User: What surface does this minibinder cover on its target, a DUF6969 domain-containing protein from Burkholderiales?

Target sequence: MRTEEINNLRERRLAAAETVAALQLHYARAGRGLAEVALAGARTLEPLRHYPARDVVDPARGTRFYYHAHTSRRYPAEEHGHFHLFVYPSGQPSGPDFFHLAGLSLDARGMPLRWFTTNRWVTGERWHSADALLDALPRFAIETRGRLAPLARWLTAMVQLYAPQIRALILRRDARIARKLSQTPGEALFEDRRLDVVSECRVSLPQTLAQIAG

Starting binder: KEFTPKQQKKIVKADNALLRAYVDLLDVLRNAEGEDAAELKEEAVEAMEAAEAKYDRVIRKALSGDDDDDDDDDDDDDDDDDDRRRRRRRRRR

Predicted complex (target, then binder):
Amino acid sequence: MRTEEINNLRERRLAAAETVAALQLHYARAGRGLAEVALAGARTLEPLRHYPARDVVDPARGTRFYYHAHTSRRYPAEEHGHFHLFVYPSGQPSGPDFFHLAGLSLDARGMPLRWFTTNRWVTGERWHSADALLDALPRFAIETRGRLAPLARWLTAMVQLYAPQIRALILRRDARIARKLSQTPGEALFEDRRLDVVSECRVSLPQTLAQIAG
Amino acid sequence: KEFTPKQQKKIVKADNALLRAYVDLLDVLRNAEGEDAAELKEEAVEAMEAAEAKYDRVIRKALSGDDDDDDDDDDDDDDDDDDRRRRRRRRRR
């Protein structure tokens, strides 16, 4: 790898980290954590509802997110809720052909707990291979207008900051699916409710920042 | 879990201090130059880790119910001195 390429990757990580920290501090100065912001004005978090009620969409890029929570044991005990991030391969945010890029769990103050991937049934996605997801990952962004624009920018920067970990998760997702299909071929695997989270990576923002420093 | 107003005040204060430590570390990473750059970065990481540990202690006390609410809330010198302590640590030697 050339020195120029290494410096560009470091700069992109540093810029993403700066955006993440600045936006979190911006909300904290207003007395709000990101978990509260993710509720999009709702006062309570009801399981299985989307926050906001209409998913946040970037129509120019064909990307989408919402915030959500369950009581399932498959989610960290300290989780407040989690984001699901989607890409429409066509670039148009409509129709059934979208894939789940990654999920991001937050604690009650809005600090990241883990990135994760899910089986097809969880979000109703159309299943795409790791190659398609990895092609979309470096270009992933969500730009929107209105009061959630800073949250969308925060999510975009978070994806950029953790791109290496998300890449690894996507590869592990497909390796696990391929192994299970080799044992039991067919479409039933993708609808198996016992397989919810396929791959995950616990993260800590201060540990990530210390790694960038080092 | 629901926290009392006093507990919430302590948590918000510790959270703001930690987020400021993130920003300070990133400013050092962006701007530190010369032969002292590595030491400045190490000190900023240590300050961020100290702020994380402080936040964790505040949360653990609030969750345990053994939180000492009476006197520590309004006399937390760490919040007023966090930047000075980090700067002093870098200047001590």

Advisor: It covers a largely nonpolar patch formed by two helical stretches of the target, roughly Leu14 to Ala28 and Leu205 to Ala213. The target's Glu11, Glu18, Arg29 and a loop carrying Arg109 border the patch, and the binder lays two helices across it. All structures and outcomes here are computed predictions, with nothing measured in an assay.

User: Mutations are always in the binder. What happens with Leu29Ile and Met48Ile?

Advisor: This mutant scores far below the starting design. Leu29, on the first helix, originally rests against the target's Leu14, Ile212 and Ala213, while Met48, on the second, covers Pro206, Leu209 and Ala210. Isoleucine branches close to the backbone and may fit one of these sites poorly, but the mutant has no reliable pose to check.

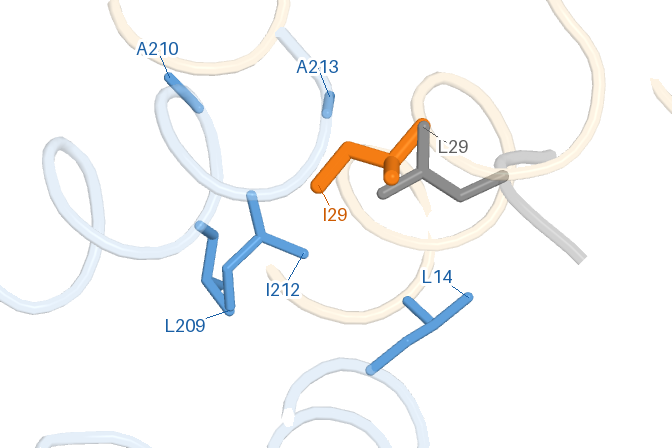
Leu29Ile near the target's Leu14, Ile212 and Ala213, with the old side chain gray, the new one orange and target residues blue. Only one of the repeated predictions is pictured each time, with dashes for its possible hydrogen bonds; the discussion ignores those that don't recur across predictions.

User: What about Arg30Ile with Glu52Leu?

Advisor: Predicted binding is far weaker. The binder's Arg30 forms salt bridges with the target's Glu11 and Glu18 and touches Leu14, and its Glu52 lies against target Pro206. The new placement is uncertain. Isoleucine cannot pair with glutamates, a plausible cost, though Glu52Leu may also contribute.

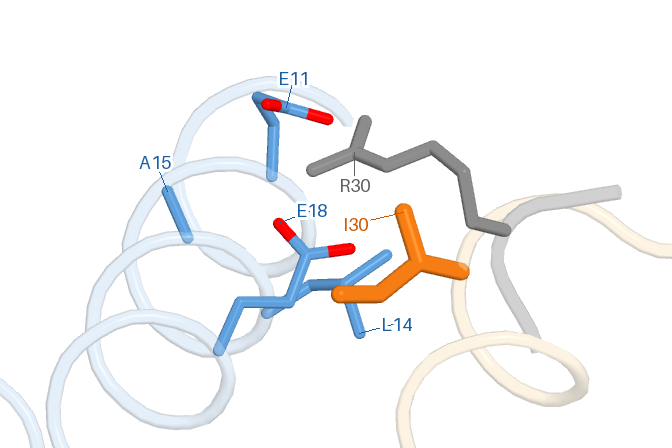
Arg30Ile laid onto the earlier pose, beside the target's Glu11, Leu14 and Glu18.

User: And Asn16Ala with Lys41His?

Advisor: The calculation strongly disfavors it. Asn16 sits against the target's Ala28, whereas the smaller alanine only grazes Leu25 and Ala28. Lys41 lies near the target's similarly charged Arg10, and histidine there just brushes Ala213. These modest changes do not explain so large a drop.

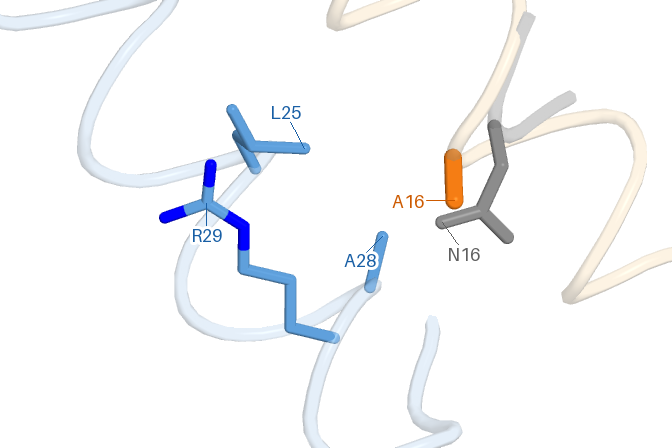
Asn16Ala near the target's Leu25, Ala28 and Arg29.

User: How do Asn16Asp and Leu29Tyr fare?

Advisor: They score far below the start, and no dependable pose emerges. Aspartate adds a charge where Asn16 meets the target's Ala28. Tyrosine brings a bulky ring and a hydroxyl to the nonpolar site by target Leu14 and Ile212, so crowding is one possible cause.

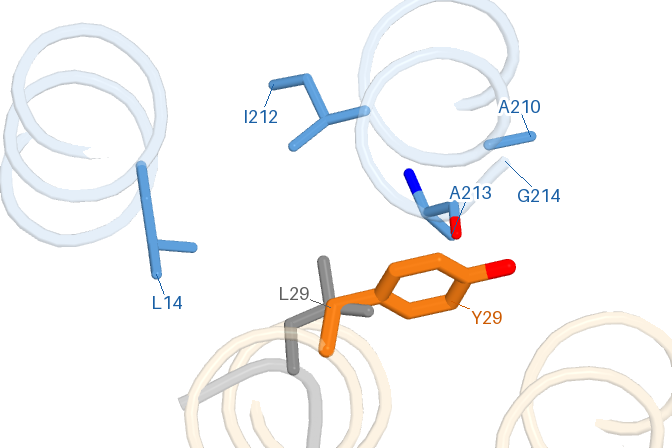
Leu29Tyr overlaid on the earlier pose, by the target's Leu14, Ile212 and Ala213.

User: What does Gln8Val do alongside Met48Phe?

Advisor: Predicted binding weakens greatly. Gln8 has no lasting contact with the target, which puts more suspicion on Met48. A rigid ring may not follow the target's Pro206, Leu209 and Ala210 as flexible methionine does, though the mutant cannot be placed well enough to tell.

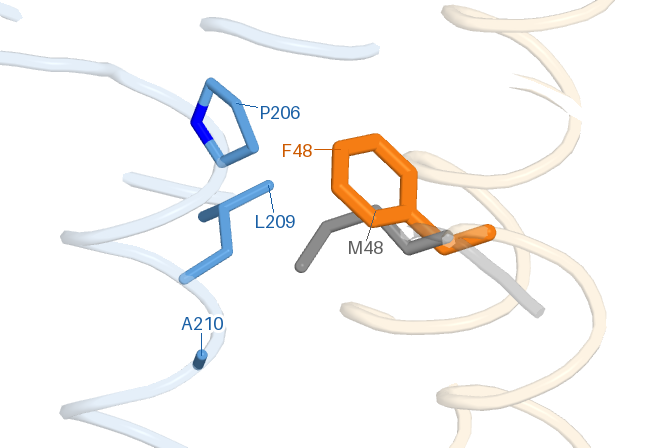
Met48Phe laid onto the earlier pose, against the target's Pro206, Leu209 and Ala210.

User: Suppose the mutations are Arg30Glu and Tyr55Asp?

Advisor: That pair is heavily disfavored by the calculation, with no trustworthy pose. Glutamate would face the target's Glu11 and Glu18, probably turning attraction into repulsion. Aspartate also removes the ring that Tyr55 lays against target Arg109, so either mutation could be responsible.

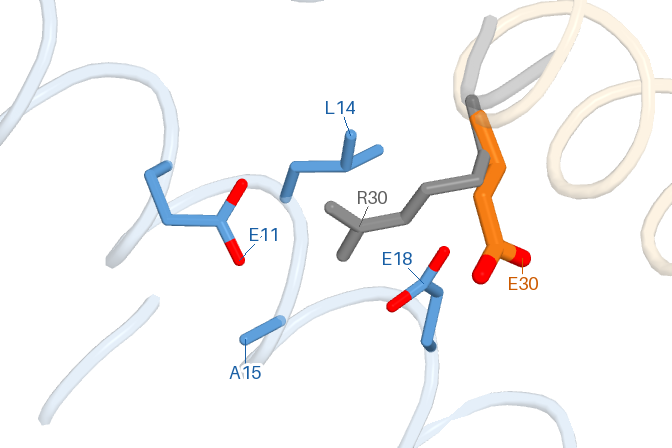
Arg30Glu overlaid on the earlier pose, near the target's Glu11 and Glu18.

User: What comes of Leu18Phe with Leu26Pro?

Advisor: The mutant falls far below the starting score. The binder's Leu18 hardly reaches target Arg109, but Leu26 is central, touching the target's Ala17, Glu18 and Leu209. Proline lacks the backbone hydrogen a helix needs and may distort this one. The model settles on no convincing arrangement.

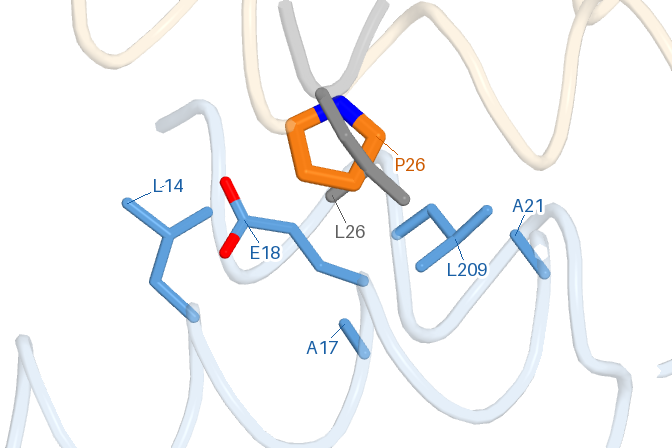
Leu26Pro laid onto the earlier pose, among the target's Ala17, Glu18 and Leu209.

User: And Lys41Met with Tyr55Ile?

Advisor: Predicted binding is much weaker, and the pose is unresolved. Methionine removes a positive charge near the target's Arg10, which might seem helpful. Isoleucine, however, cannot offer target Arg109 the flat face of Tyr55. Losing that ring may matter, although the two effects cannot be separated.

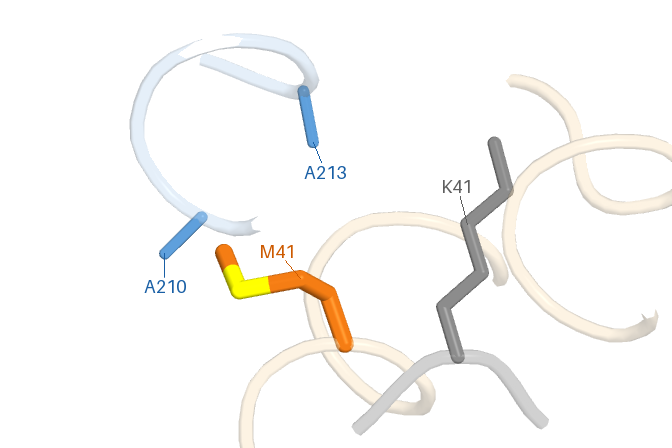
Lys41Met near the target's Ala210 and Ala213.

User: How about Leu29Phe and Glu49Tyr?

Advisor: The calculation disfavors them by a wide margin and finds no secure pose. Glu49 makes no consistent target contact to begin with. Phenylalanine at 29 fares like tyrosine, hinting that the site by the target's Leu14, Ile212 and Ala213 lacks room for a ring, though neither appears alone.

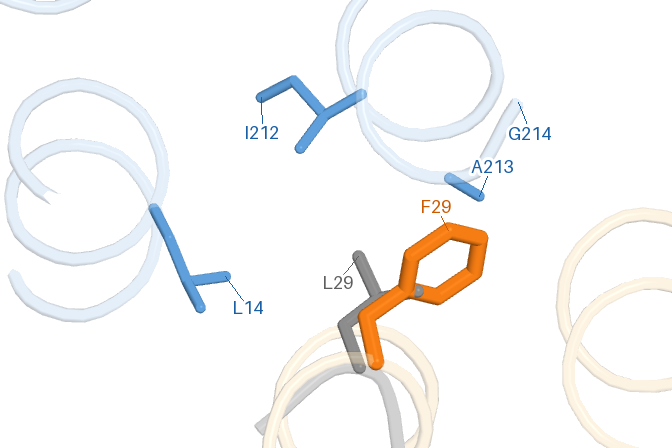
Leu29Phe overlaid on the earlier pose, beside the target's Leu14, Ile212 and Ala213.

User: What happens with Asp15Asn and Asn16Arg?

Advisor: This mutant scores above the start and becomes the best design so far, so both mutations carry forward. Asp15 skims the target's Ala28 and Arg109, while Asn15 skims Ala28 and Met111. Arg16 trades asparagine's firmer contact with Ala28 for light touches on target Leu25, Ala28 and Arg29. Elsewhere, the binder's Ile59 now meets target Arg109. A small shift in seating may help, but the contacts give no clear explanation.

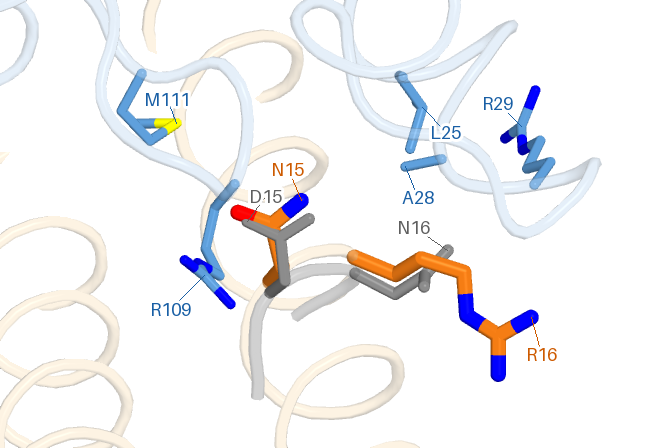
Asn16Arg and Asp15Asn near the target's Leu25, Ala28, Arg29, Arg109 and Met111.

User: On that design, what do Glu52Ile and Tyr55Asp do?

Advisor: Predicted binding is far weaker than for the best design so far. Ile52 keeps the contact with target Pro206, and Asp55 stays against Arg109, adding a salt bridge. The binder's Phe3, Val12 and Leu25 even gain contacts with the target's Ala108, Gly31 and Ala213, respectively. The contacts alone do not explain the loss, but an exposed charge pair may be a poor substitute for tyrosine's broad ring.

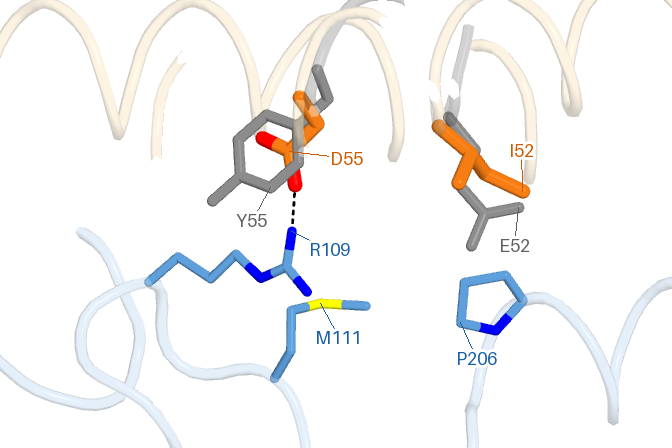
Tyr55Asp and Glu52Ile by the target's Arg109, Met111 and Pro206.

User: What about Tyr22Met with Ile59Leu?

Advisor: The calculation favors this mutant, making it the best design so far, and both mutations stay. Tyr22 spans the target's Met111, Leu205, Pro206 and Leu209, whereas methionine touches only Leu205 and Leu209. Position 59 moves from target Arg109 to Asp107. The binder's Asn15 now meets Arg109, its Leu18 reaches Pro206, and its Lys41 hydrogen bonds to the backbone of Ala213. Perhaps the slimmer methionine lets its neighbors settle, but neither mutation can take sole credit.

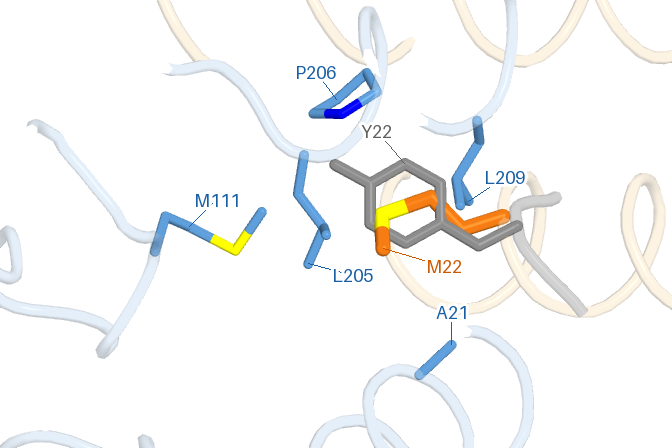
Tyr22Met among the target's Met111, Leu205, Pro206 and Leu209.

User: Do Val45Ile and Glu49Asn change anything?

Advisor: The score is about level with the best design so far, which stays as it is. Val45 only brushes the target's Ala210 and Ala213, and the larger isoleucine rests properly on Ala213. Asn49 loses glutamate's faint contact with Ala210. Both positions on the second helix appear peripheral.

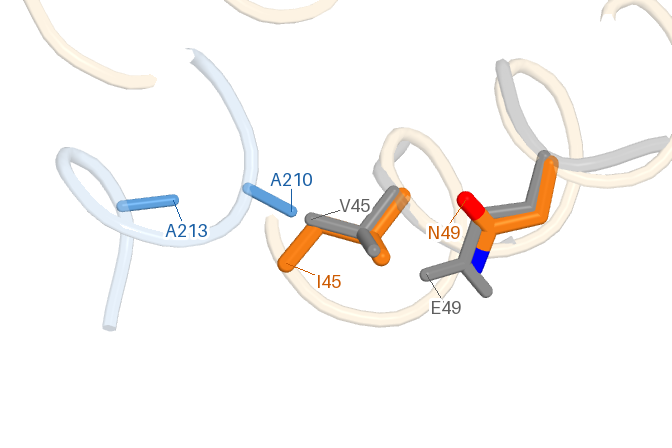
Val45Ile and Glu49Asn near the target's Ala210 and Ala213.

User: And Arg20Glu with Lys54Ile?

Advisor: Predicted binding is weaker, so neither is kept. Arg20 sits near the target's like-charged Arg29, while glutamate forms a salt bridge with it and touches target Leu25. Position 54 has no regular target contact either way. The binder gains contacts with the target's Gly31, Arg29 and the backbone of Arg109, but its Asn15, Leu18 and Met22 lose packing against Arg109, Pro206 and Leu205, respectively. Those losses may outweigh the gains.

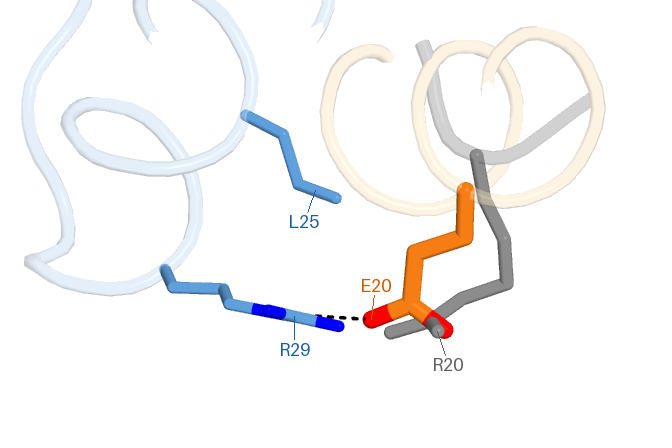
Arg20Glu beside the target's Leu25 and Arg29.

User: How does Leu29Ile fare with Val45Ile?

Advisor: Predicted binding is essentially unchanged, and the best design so far stands. Ile29 keeps leucine's contacts with the target's Leu14, Ile212 and Ala213. Ile45 sits more firmly than valine on Ala210 and Ala213, while the binder's Lys41 loses its hold on Ala213. This casts suspicion on Met48Ile in the first mutant, although the surrounding design differs.

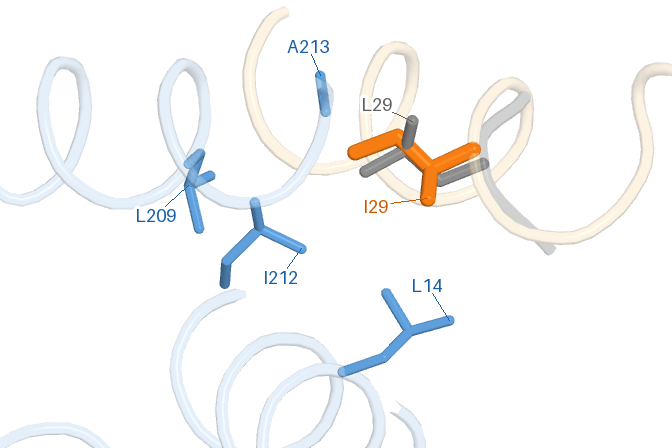
Leu29Ile against the target's Leu14, Leu209, Ile212 and Ala213.

User: What if Leu29Ile comes with Arg57Lys?

Advisor: The calculation has no clear preference, so nothing carries forward. Ile29 again covers the target's Leu14, Ile212 and Ala213, and position 57 stays positive without steadily engaging the target. The binder's Val45 gains contact with Ala210, and its Lys41 loses the hydrogen bond to Ala213, suggesting that bond is dispensable.

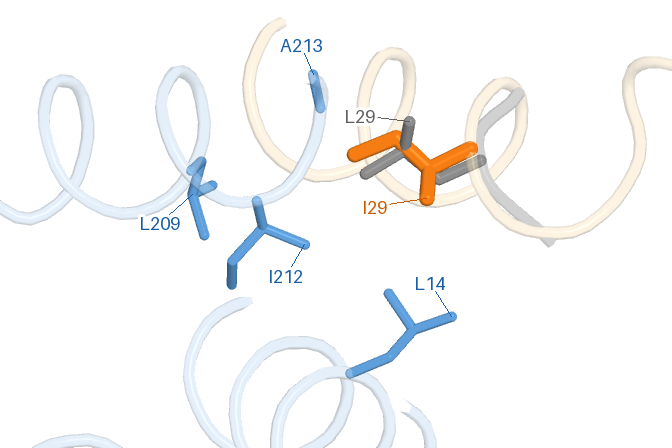
Leu29Ile near the target's Leu14, Ile212 and Ala213.

User: And Arg20Glu together with Leu29Ile?

Advisor: It scores about the same as the best design so far and does not replace it. Ile29 preserves leucine's contacts, and Glu20 again touches target Leu25 and pairs with Arg29. The binder's Val45 gains Ala210, but its Arg16 leaves Ala28 for the positive Arg29, possibly offsetting the salt bridge. Neither mutant containing Arg20Glu comes out ahead, and the earlier drop may owe something to Lys54Ile.

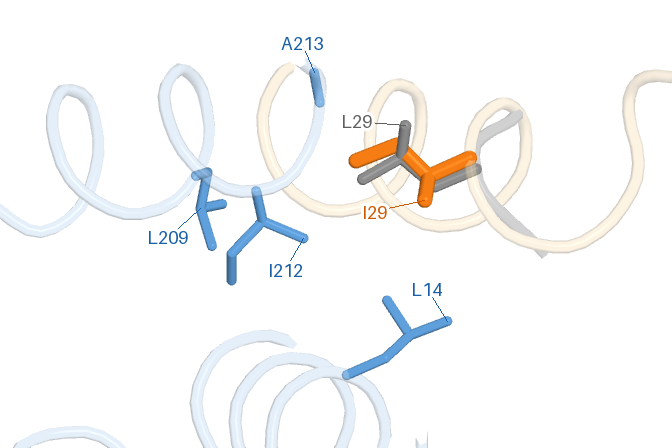
Leu29Ile by the target's Leu14, Leu209, Ile212 and Ala213.

User: Which design is best overall?

Advisor: The one carrying Asp15Asn, Asn16Arg, Tyr22Met and Ile59Leu. It scores far above the start, and its interface is predicted with confidence.

Final binder: KEFTPKQQKKIVKANRALLRAMVDLLDVLRNAEGEDAAELKEEAVEAMEAAEAKYDRVLRKALSGDDDDDDDDDDDDDDDDDDRRRRRRRRRR

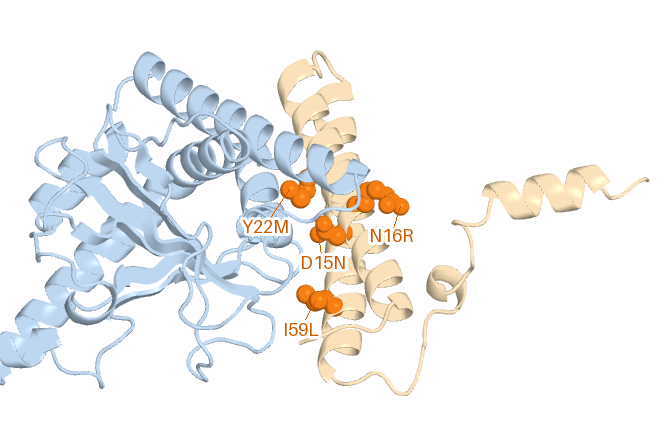
The whole final complex, with the target pale blue, the binder pale orange and side chains that differ from the start as orange spheres.

User: So what does this target want from a binder?

Advisor: The predictions favor a nonpolar core without added bulk. The binder's Leu19 and Val23 cover target Leu25, while its Met22, Leu25, Leu26 and Met48 gather around target Leu209. Position 29 accepts leucine or, in the improved design, isoleucine against the target's Leu14, Ile212 and Ala213.

At the edges, they favor keeping the binder's Arg30 between the target's Glu11 and Glu18. In the final model, binder Glu52 hydrogen bonds to target Ser204, and binder Tyr55 lies against Arg109 and Met111 while hydrogen bonding to Asp107. Asn15 with Arg16, and Met22 with Leu59, are favored as pairs.

Mutants with rings at binder position 29, isoleucine or phenylalanine at 48, proline at 26, or replacements for Arg30, Glu52 or Tyr55 are all strongly disfavored. These changes are best avoided, though each comes with a second mutation. New salt bridges to the target's Arg29 or Arg109 bring no predicted gain in these mutants, so preserving the close nonpolar fit looks the better priority.